# A nanobody against a PPOX class F420-dependent oxidoreductase

An arginine on a loop stands out in this binding site, which is otherwise built from helices and strands. The target is a PPOX class F420-dependent oxidoreductase from Actinomycetota, and the binder is a nanobody (VHH). However plausible, the structures and binding effects described here are computed, not measured.

Target sequence: MDTAELLAARTHGVLVTLKRDGRPQLSNVVYHFDGDRILVSVTDDRAKTRNLRRDPRVSFHVTSEDYWTYVVVEGDAELSEVAGDPHDSTVDELVELYRSIQGEHSDWSDFRRAMVAERRVVLRIPVERTYGQV

Starting nanobody: ELQLVESGGGLVQAGGSLTVSCAASGDTFDILTMGWSRQAPGKERELVAEISDFFYINYADTVKGRFTISRDNAKNTLYLQMNSLKPEDTAMYYCAAAGEGVITFQFDHWGQGTQVTVSG

The predicted pose of the binder on its target:
């Protein structure tokens, strides 16, 4: 198993962002790996999101269940615009993110409204540097 | 402290339908995953369904196609619509939750349960 295979095989990872005082903040998140980037849906008001707006440096940890195989991705995060309209480009991206992991949603209209109501943002992490044990 | 309170259980005839719900209160910030597990007398507790805050859903094979899980993130409320109920679905149904700091696939908060009894 190589790095890309591990990233494609898992659905959960630990996102590490930097607080104002430099201390790491760790969050479990659900993600999708598209072959080049790690994609995560977050809300605009979460601490992890505010940290990344100030300092885009991220580490992202993905591991096997027994912790013997793992990778850490390092990169600078990119954030979409906040979902503001059910048919804006951010919500279109969130629909495709959901479809990539779960398939078709039973009510896309309701899904789109929820993304706006939740002020969702797409977090994108280019897989530029990695370390670990695969 | 996070509190989970189930409601909507009861007695229903085979082939019938029932919706159970779960209200989360207290420390509800950053709930990542919610779900339903059930336990029949003398049996081990089993996962029924789970749903993430981004609405990723997983069902147990025994309920797929008959049960529908949903959640309202604004109200921190979880629902389970149960259709085509069978006597084998009789169990105590427990609401469960995992926060962002919990390693995935394990719930760390549980409700007291609501009884669902399917007769016939």
């Amino acid at each position: 198993m190589d790095t890309a295979e591990l990233l494609a095989a898992r659905t959960h990872g630990v996102l590490v962002t930097l607080k104002r005082d430099g201390r790491p903040q760790l969050s479990n998140v659900v993600y999708h790996f598209d072959g080049d980037r790690i994609l995560v849906s977050v809300t605009d008001d979460r601490a992890k999101t505010r940290n990344l707006r100030r300092d885009p440096r991220v580490s992202f940890h993905v591991t096997s269940e027994d912790y013997w195989t793992y990778v850490v991705v390092e990169g600078d995060a990119e954030l979409s615009e906040v979902a503001g309209d059910p048919h804006d480009s951010t919500v279109d991206e969130l629909v495709e993110l959901y479809r990539s992991i779960q398939g078709e949603h039973s009510d896309w209209s309701d899904f789109r409204r929820a993304m706006v109501a939740e002020r969702r943002v797409v977090l994108r992490i280019p897989v530029e540097r990695t370390y670990g044990q695969v | 402290e996070l509190q989970l309170v189930e409601s909507g259980g009861g007695l229903v005839q085979a082939g019938g339908s029932l919706t159970v719900s779960c209200a989360a209160s207290g420390d509800t910030f950053d709930i990542l995953t919610m779900g339903w597990s059930r336990q029949a007398p003398g049996k081990e507790r089993e996962l029924v369904a789970e749903i993430s805050d981004f609405f990723y859903i997983n069902y147990a094979d025994t309920v797929k196609g008959r049960f529908t899980i949903s959640r309202d993130n604004a109200k921190n409320t979880l629902y389970l619509q149960m259709n085509s109920l069978k006597p084998e679905d009789t169990a105590m149904y427990y609401c469960a939750a995992a926060g962002e700091g919990v390693i995935t696939f394990q719930f760390d908060h549980w409700g007291q349960g609501t009884q669902v009894t399917v007769s016939g």

Numbering runs sequentially along each chain and follows no antibody scheme. In the starting design, the first running best, CDR1 meets the target's loop arginine, Arg46. CDR2 lies against the target's helices and Arg120, while CDR3 reaches its His12, Asn28, Arg46 and Lys48.

## The helical face and the Arg46 loop

Provided F55W/T104N is present, the binder's hold on the target is predicted to loosen. In CDR2, Phe55 rests against target Tyr98, Phe111, Ala114 and Met115. The bulkier tryptophan trades the Tyr98 and Met115 packing for His105 and hydrogen-bonds to target Glu118, while Asn104 in CDR3 bonds to target Tyr67. New hydrogen bonds do not guarantee a better design.

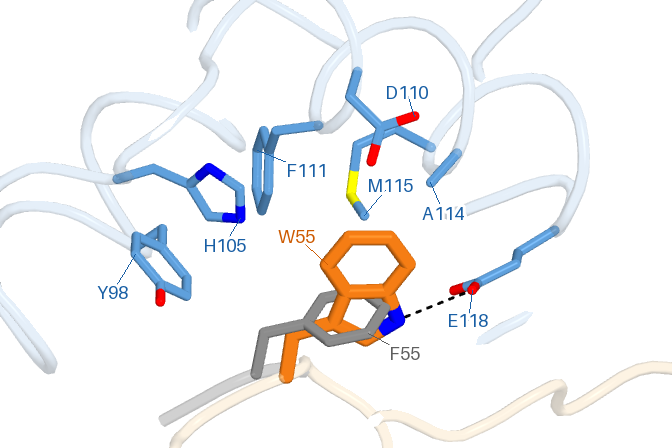
F55W, with the old side chain in gray, the new one in orange, and target residues including Tyr98, Phe111 and Glu118 in blue. Throughout, dashed lines are the polar contacts of just the one model drawn; a bond that most other predictions lack is treated as absent in the text.

The computed guess is that F29Q leaves binding about unchanged. Phe29 in CDR1 lies against target Arg46, and glutamine substitutes a backbone hydrogen bond, apparently an even trade.

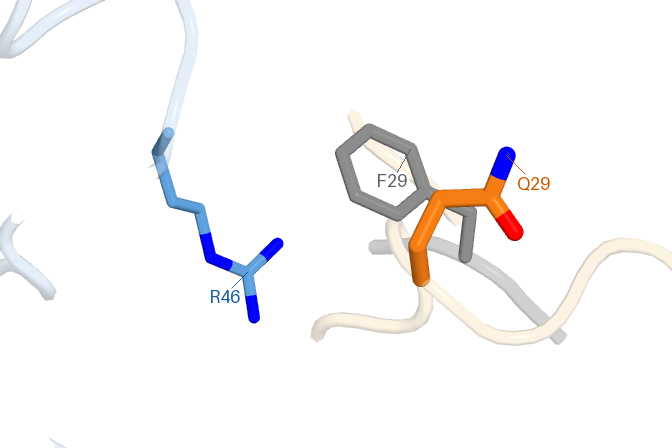
F29Q beside target Arg46.

## CDR3 and the helical face

Note that E100Q/V102I is expected to weaken the complex greatly. The binder's Glu100 forms salt bridges with target Arg46 and Lys48, and both mutated positions make backbone hydrogen bonds to target Asn28. The mutant cannot be placed reliably. Losing the charge is a plausible cause, but the larger side chain at 102 may contribute.

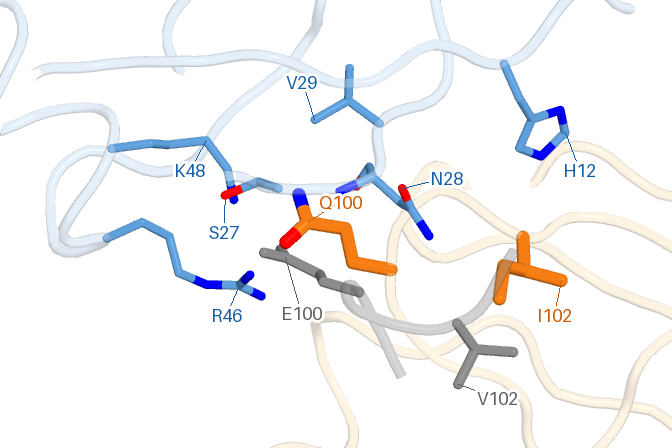
E100Q/V102I laid onto the earlier design's pose, near target Asn28, Arg46 and Lys48.

The F55W/T104S mutant shows reduced predicted binding. It alters the packed Phe55 along with Thr104, which has no lasting target contact. Its bound arrangement is too uncertain to reveal new contacts.

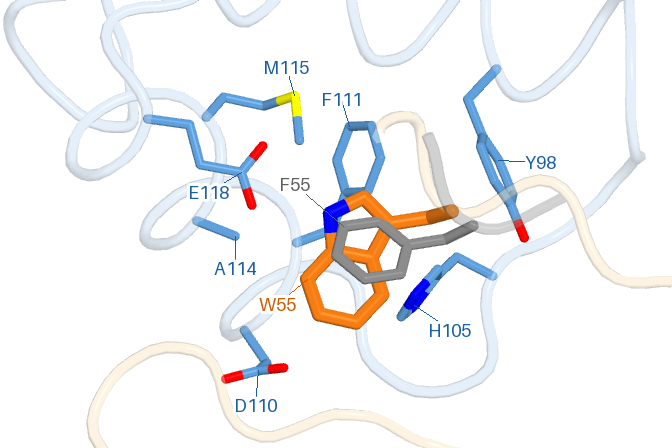
F55W among target Tyr98, His105, Phe111 and Met115.

Against the running best, the predicted outcome for T104S alone is a wash. Serine grazes target His12, while the binder's Phe105 loses its packing there. Since this mutation is harmless alone, tryptophan at 55 is the likely liability in the preceding pair.

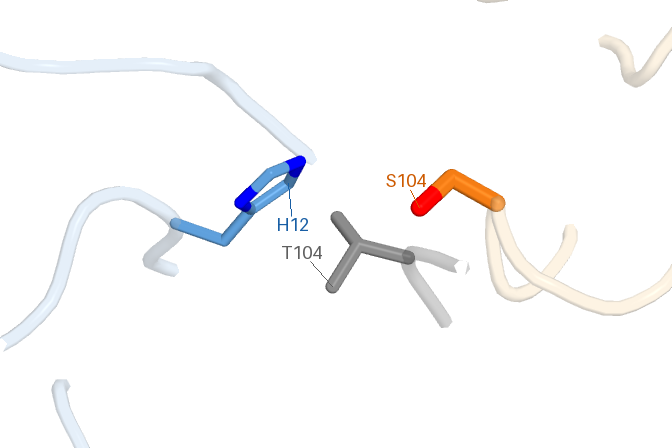
T104S beside target His12.

The binder bearing F29I/Y56F/T104D is modelled to engage the target about as tightly as the running best. Ile29 gives up target Arg46, and Asp104 finds no stable partner. Phe56 keeps the tyrosine's contacts with target Val30, Tyr98 and Ile101 and adds Gln102, suggesting that the hydroxyl is dispensable here.

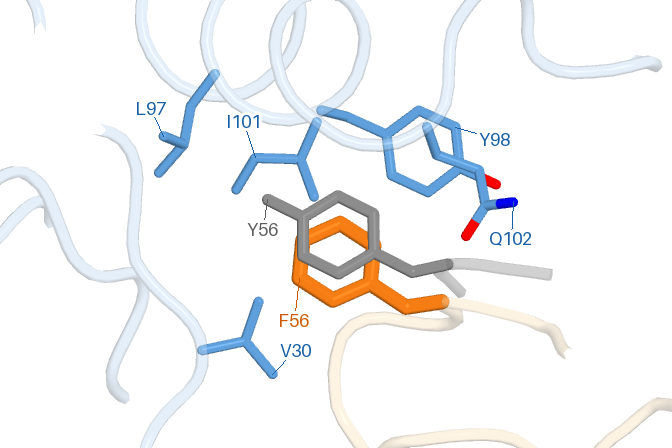
Y56F against target Val30, Tyr98, Ile101 and Gln102.

## The hydrophobic pocket and Arg120

With F54S/T104S/F105G present, the binder's hold is predicted to loosen sharply. Phe54 sits among target Ser41, Leu94, Leu97, Tyr98, Phe111 and Met115, a largely nonpolar pocket, and Phe105 leans on target His12. Removing both rings leaves no dependable bound model, and their effects cannot be separated.

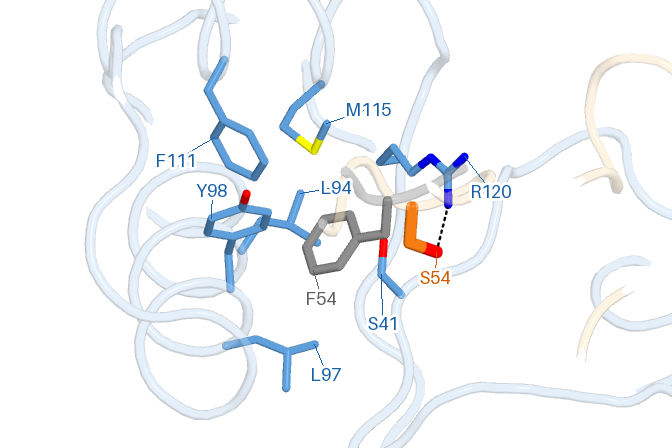
F54S amid target Leu94, Leu97, Tyr98 and Phe111.

The expectation is that F54L weakens binding severely. Leucine is still hydrophobic, yet the mutant has no convincing placement on the target. The pocket probably needs the size and flat face of the ring as well as its nonpolar character.

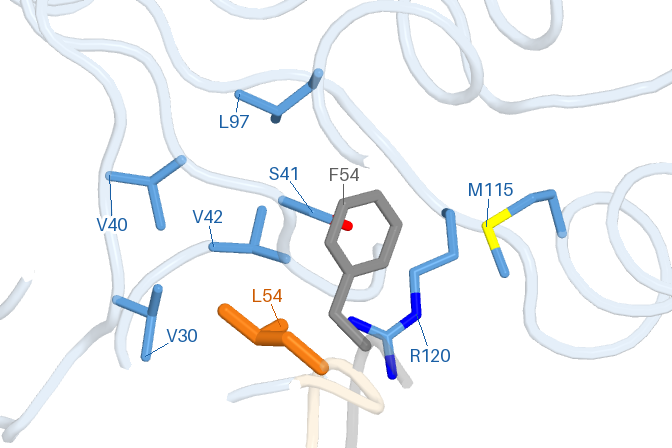
F54L near target Ser41, Leu97 and Met115.

D53A is expected to weaken the complex greatly. The binder's Asp53 holds target Arg120 through a salt bridge and a backbone hydrogen bond. Alanine cannot pair with the charge, and the binding geometry becomes uncertain, suggesting that the aspartate helps anchor CDR2.

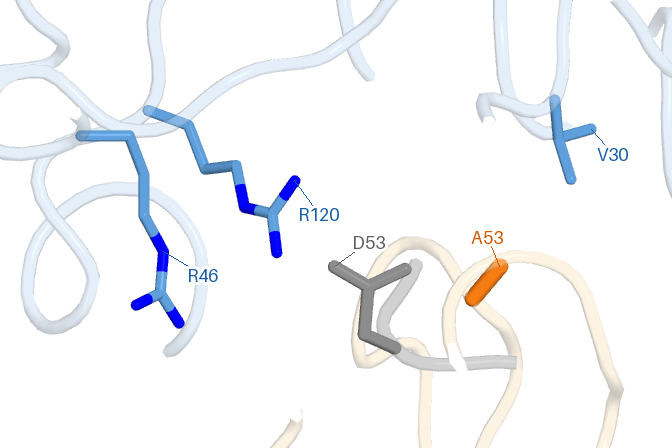
D53A near target Arg46 and Arg120.

## Asn28 and the surroundings of the pocket

The V102S mutant shows improved predicted binding and becomes the running best. Serine keeps valine's backbone hydrogen bond to target Asn28, and the binder's Phe54 gains contact with target Arg120. A polar side chain may suit the surroundings of Asn28, though the local contacts do not explain the gain.

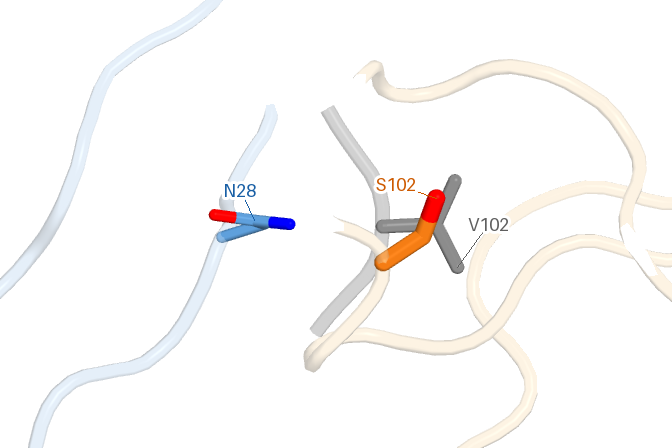
V102S beside target Asn28.

Compared with the running best, the computed outcome for F29Q/I57V is a gain, and both mutations carry forward. Gln29 again swaps packing for a backbone hydrogen bond to target Arg46, while Val57 keeps isoleucine's backbone bond to target Gln102. The earlier neutrality of F29Q hints at a role for the smaller valine, but the background differs and I57V is not tested alone.

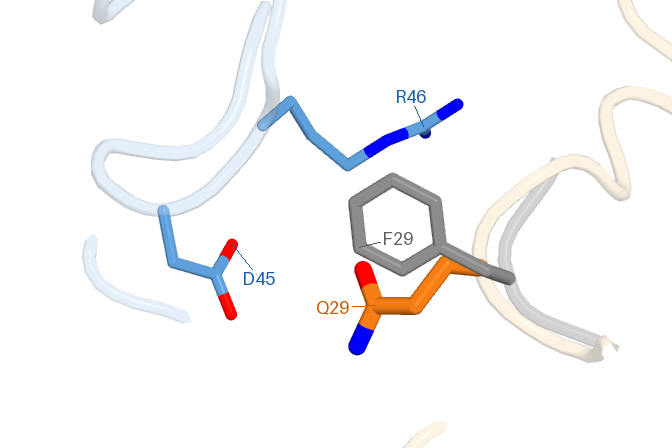
F29Q beside target Asp45 and Arg46.

The binder bearing F55Y/Y56I/S102N is predicted to engage the target more tightly than the running best, and takes its place. Tyr55 leaves target Phe111 and Ala114, stays against Met115 and Glu118, and adds a hydrogen bond to Glu118, a natural partner for a hydroxyl. Ile56 loses target Val30 but retains Tyr98, Ile101 and Gln102. Asn102 preserves the backbone bond to target Asn28, and neighbouring Ile103 now meets target Val14. No single mutation can claim the gain.

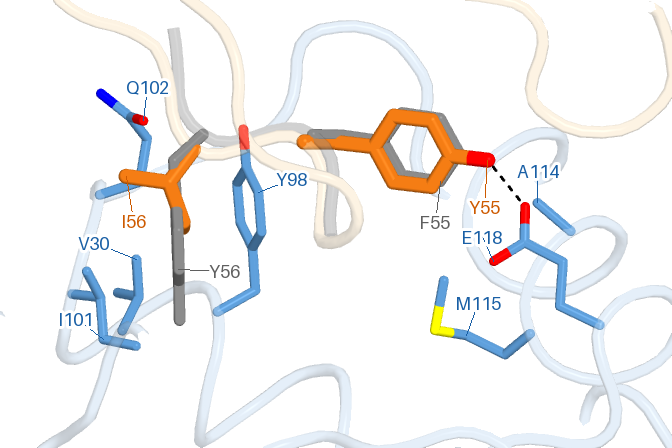
F55Y/Y56I against target Tyr98, Ile101, Met115 and Glu118.

Provided D30W/L32Q/N102H is present, the modelled hold on the target loosens. Trp30 only brushes target Arg46, as the aspartate does. Gln32 replaces leucine's packing against target Asn28 with a hydrogen bond to its backbone, and His102 keeps the existing backbone bond. The binder's Ile103 and Phe105 lose target Val14 and Asn28 respectively, so poorer CDR3 packing may be responsible.

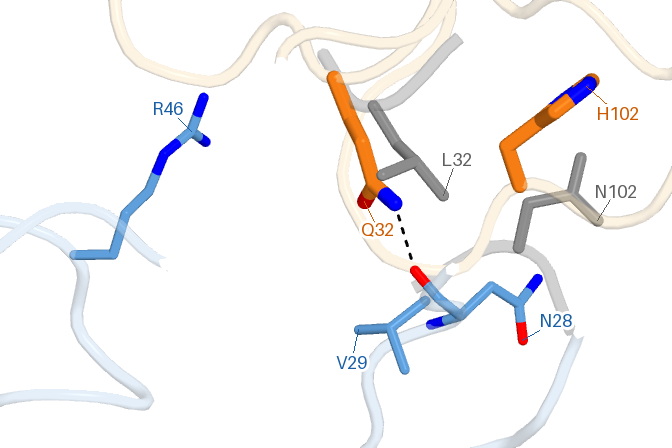
L32Q/N102H near target Asn28, Val29 and Arg46.

The computed guess is that I56F/V57T/I103V weakens binding greatly. Phe56 regains target Val30 and Thr57 adds a hydrogen bond to target Gln102, but the shorter Val103 loses target Val14 and scarcely reaches Asn28. Phenylalanine at 56 is tolerated in an earlier background, which casts some suspicion on the other mutations. The contacts do not fully explain so large a drop.

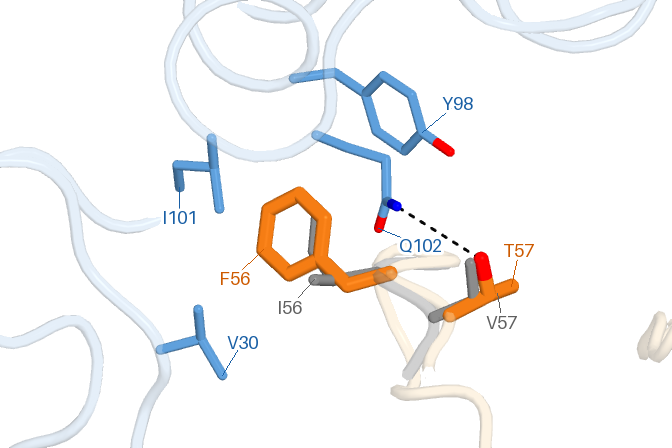
I56F/V57T against target Val30, Tyr98, Ile101 and Gln102.

## The salt bridges and the pocket

Note that D53Q/T104H is expected to weaken the complex. Gln53 keeps the backbone hydrogen bond to target Arg120 but forfeits the salt bridge. His104 gains packing against target Tyr67, while Phe105 parts from target Asn28. Read alongside D53A, this points to the missing negative charge.

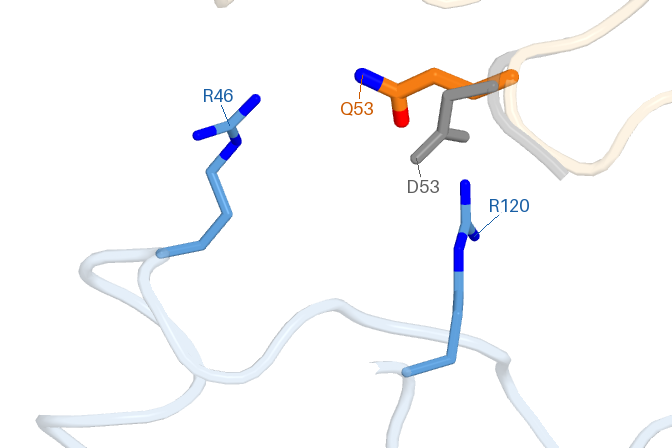
D53Q near target Arg46 and Arg120.

The F54D mutant shows sharply reduced predicted binding. Of the ring's partners in the target pocket, aspartate retains only Ser41. Lost hydrophobic packing and the cost of placing a charge in nonpolar surroundings probably both count.

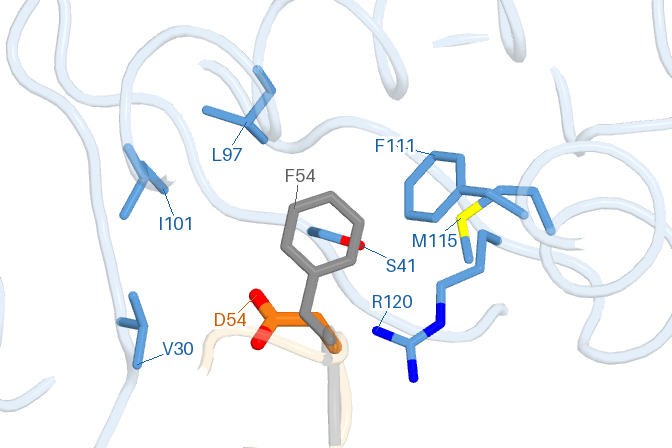
F54D near target Ser41, Leu97, Phe111 and Met115.

Relative to the running best, the predicted outcome for E100Q is a loss. Glutamine preserves backbone pairing with target Asn28 and hydrogen-bonds to Lys48, but the salt bridges to Arg46 and Lys48 disappear, and the binder's Ile103 slips off target Val14. Because the side chain hardly changes size, charge is the likely difference.

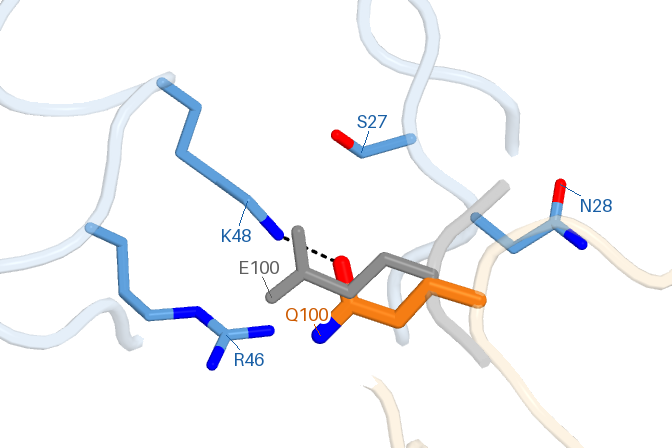
E100Q among target Ser27, Asn28, Arg46 and Lys48.

## What the target wants from a binder

The best design overall carries F29Q/F55Y/Y56I/I57V/V102N. It ranks far above the start, and its interface is predicted with confidence.

Final sequence: ELQLVESGGGLVQAGGSLTVSCAASGDTQDILTMGWSRQAPGKERELVAEISDFYIVNYADTVKGRFTISRDNAKNTLYLQMNSLKPEDTAMYYCAAAGEGNITFQFDHWGQGTQVTVSG

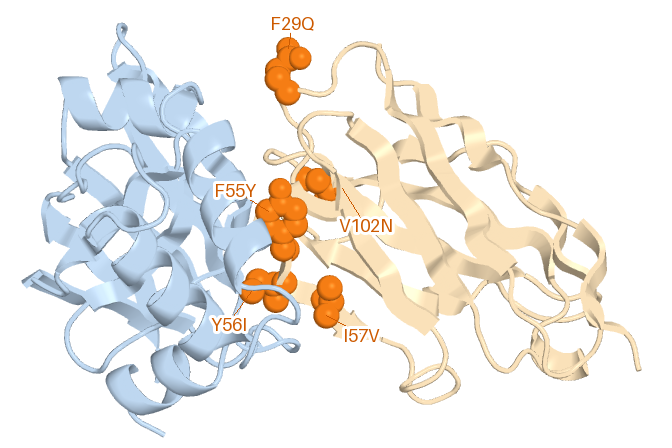
The final complex, with the target in pale blue, the binder in pale orange, and side chains that differ from the start as orange spheres.

The predictions favor a binder with Phe54 in the hydrophobic pocket and acids facing the target's basic residues: Asp53 for Arg120, and Glu100 for Arg46 and Lys48. Around that core, they favor the combination of Tyr55 reaching target Glu118, nonpolar Ile56 and Val57 along the helix, a modest polar residue at 102, and Ile103 against target Val14. Binder positions 29 and 104 appear more permissive.

They argue against shrinking or charging position 54, neutralizing either acid, or placing tryptophan at 55. They also disfavor combinations that gain hydrogen bonds while giving up the CDR3 packing against target Val14.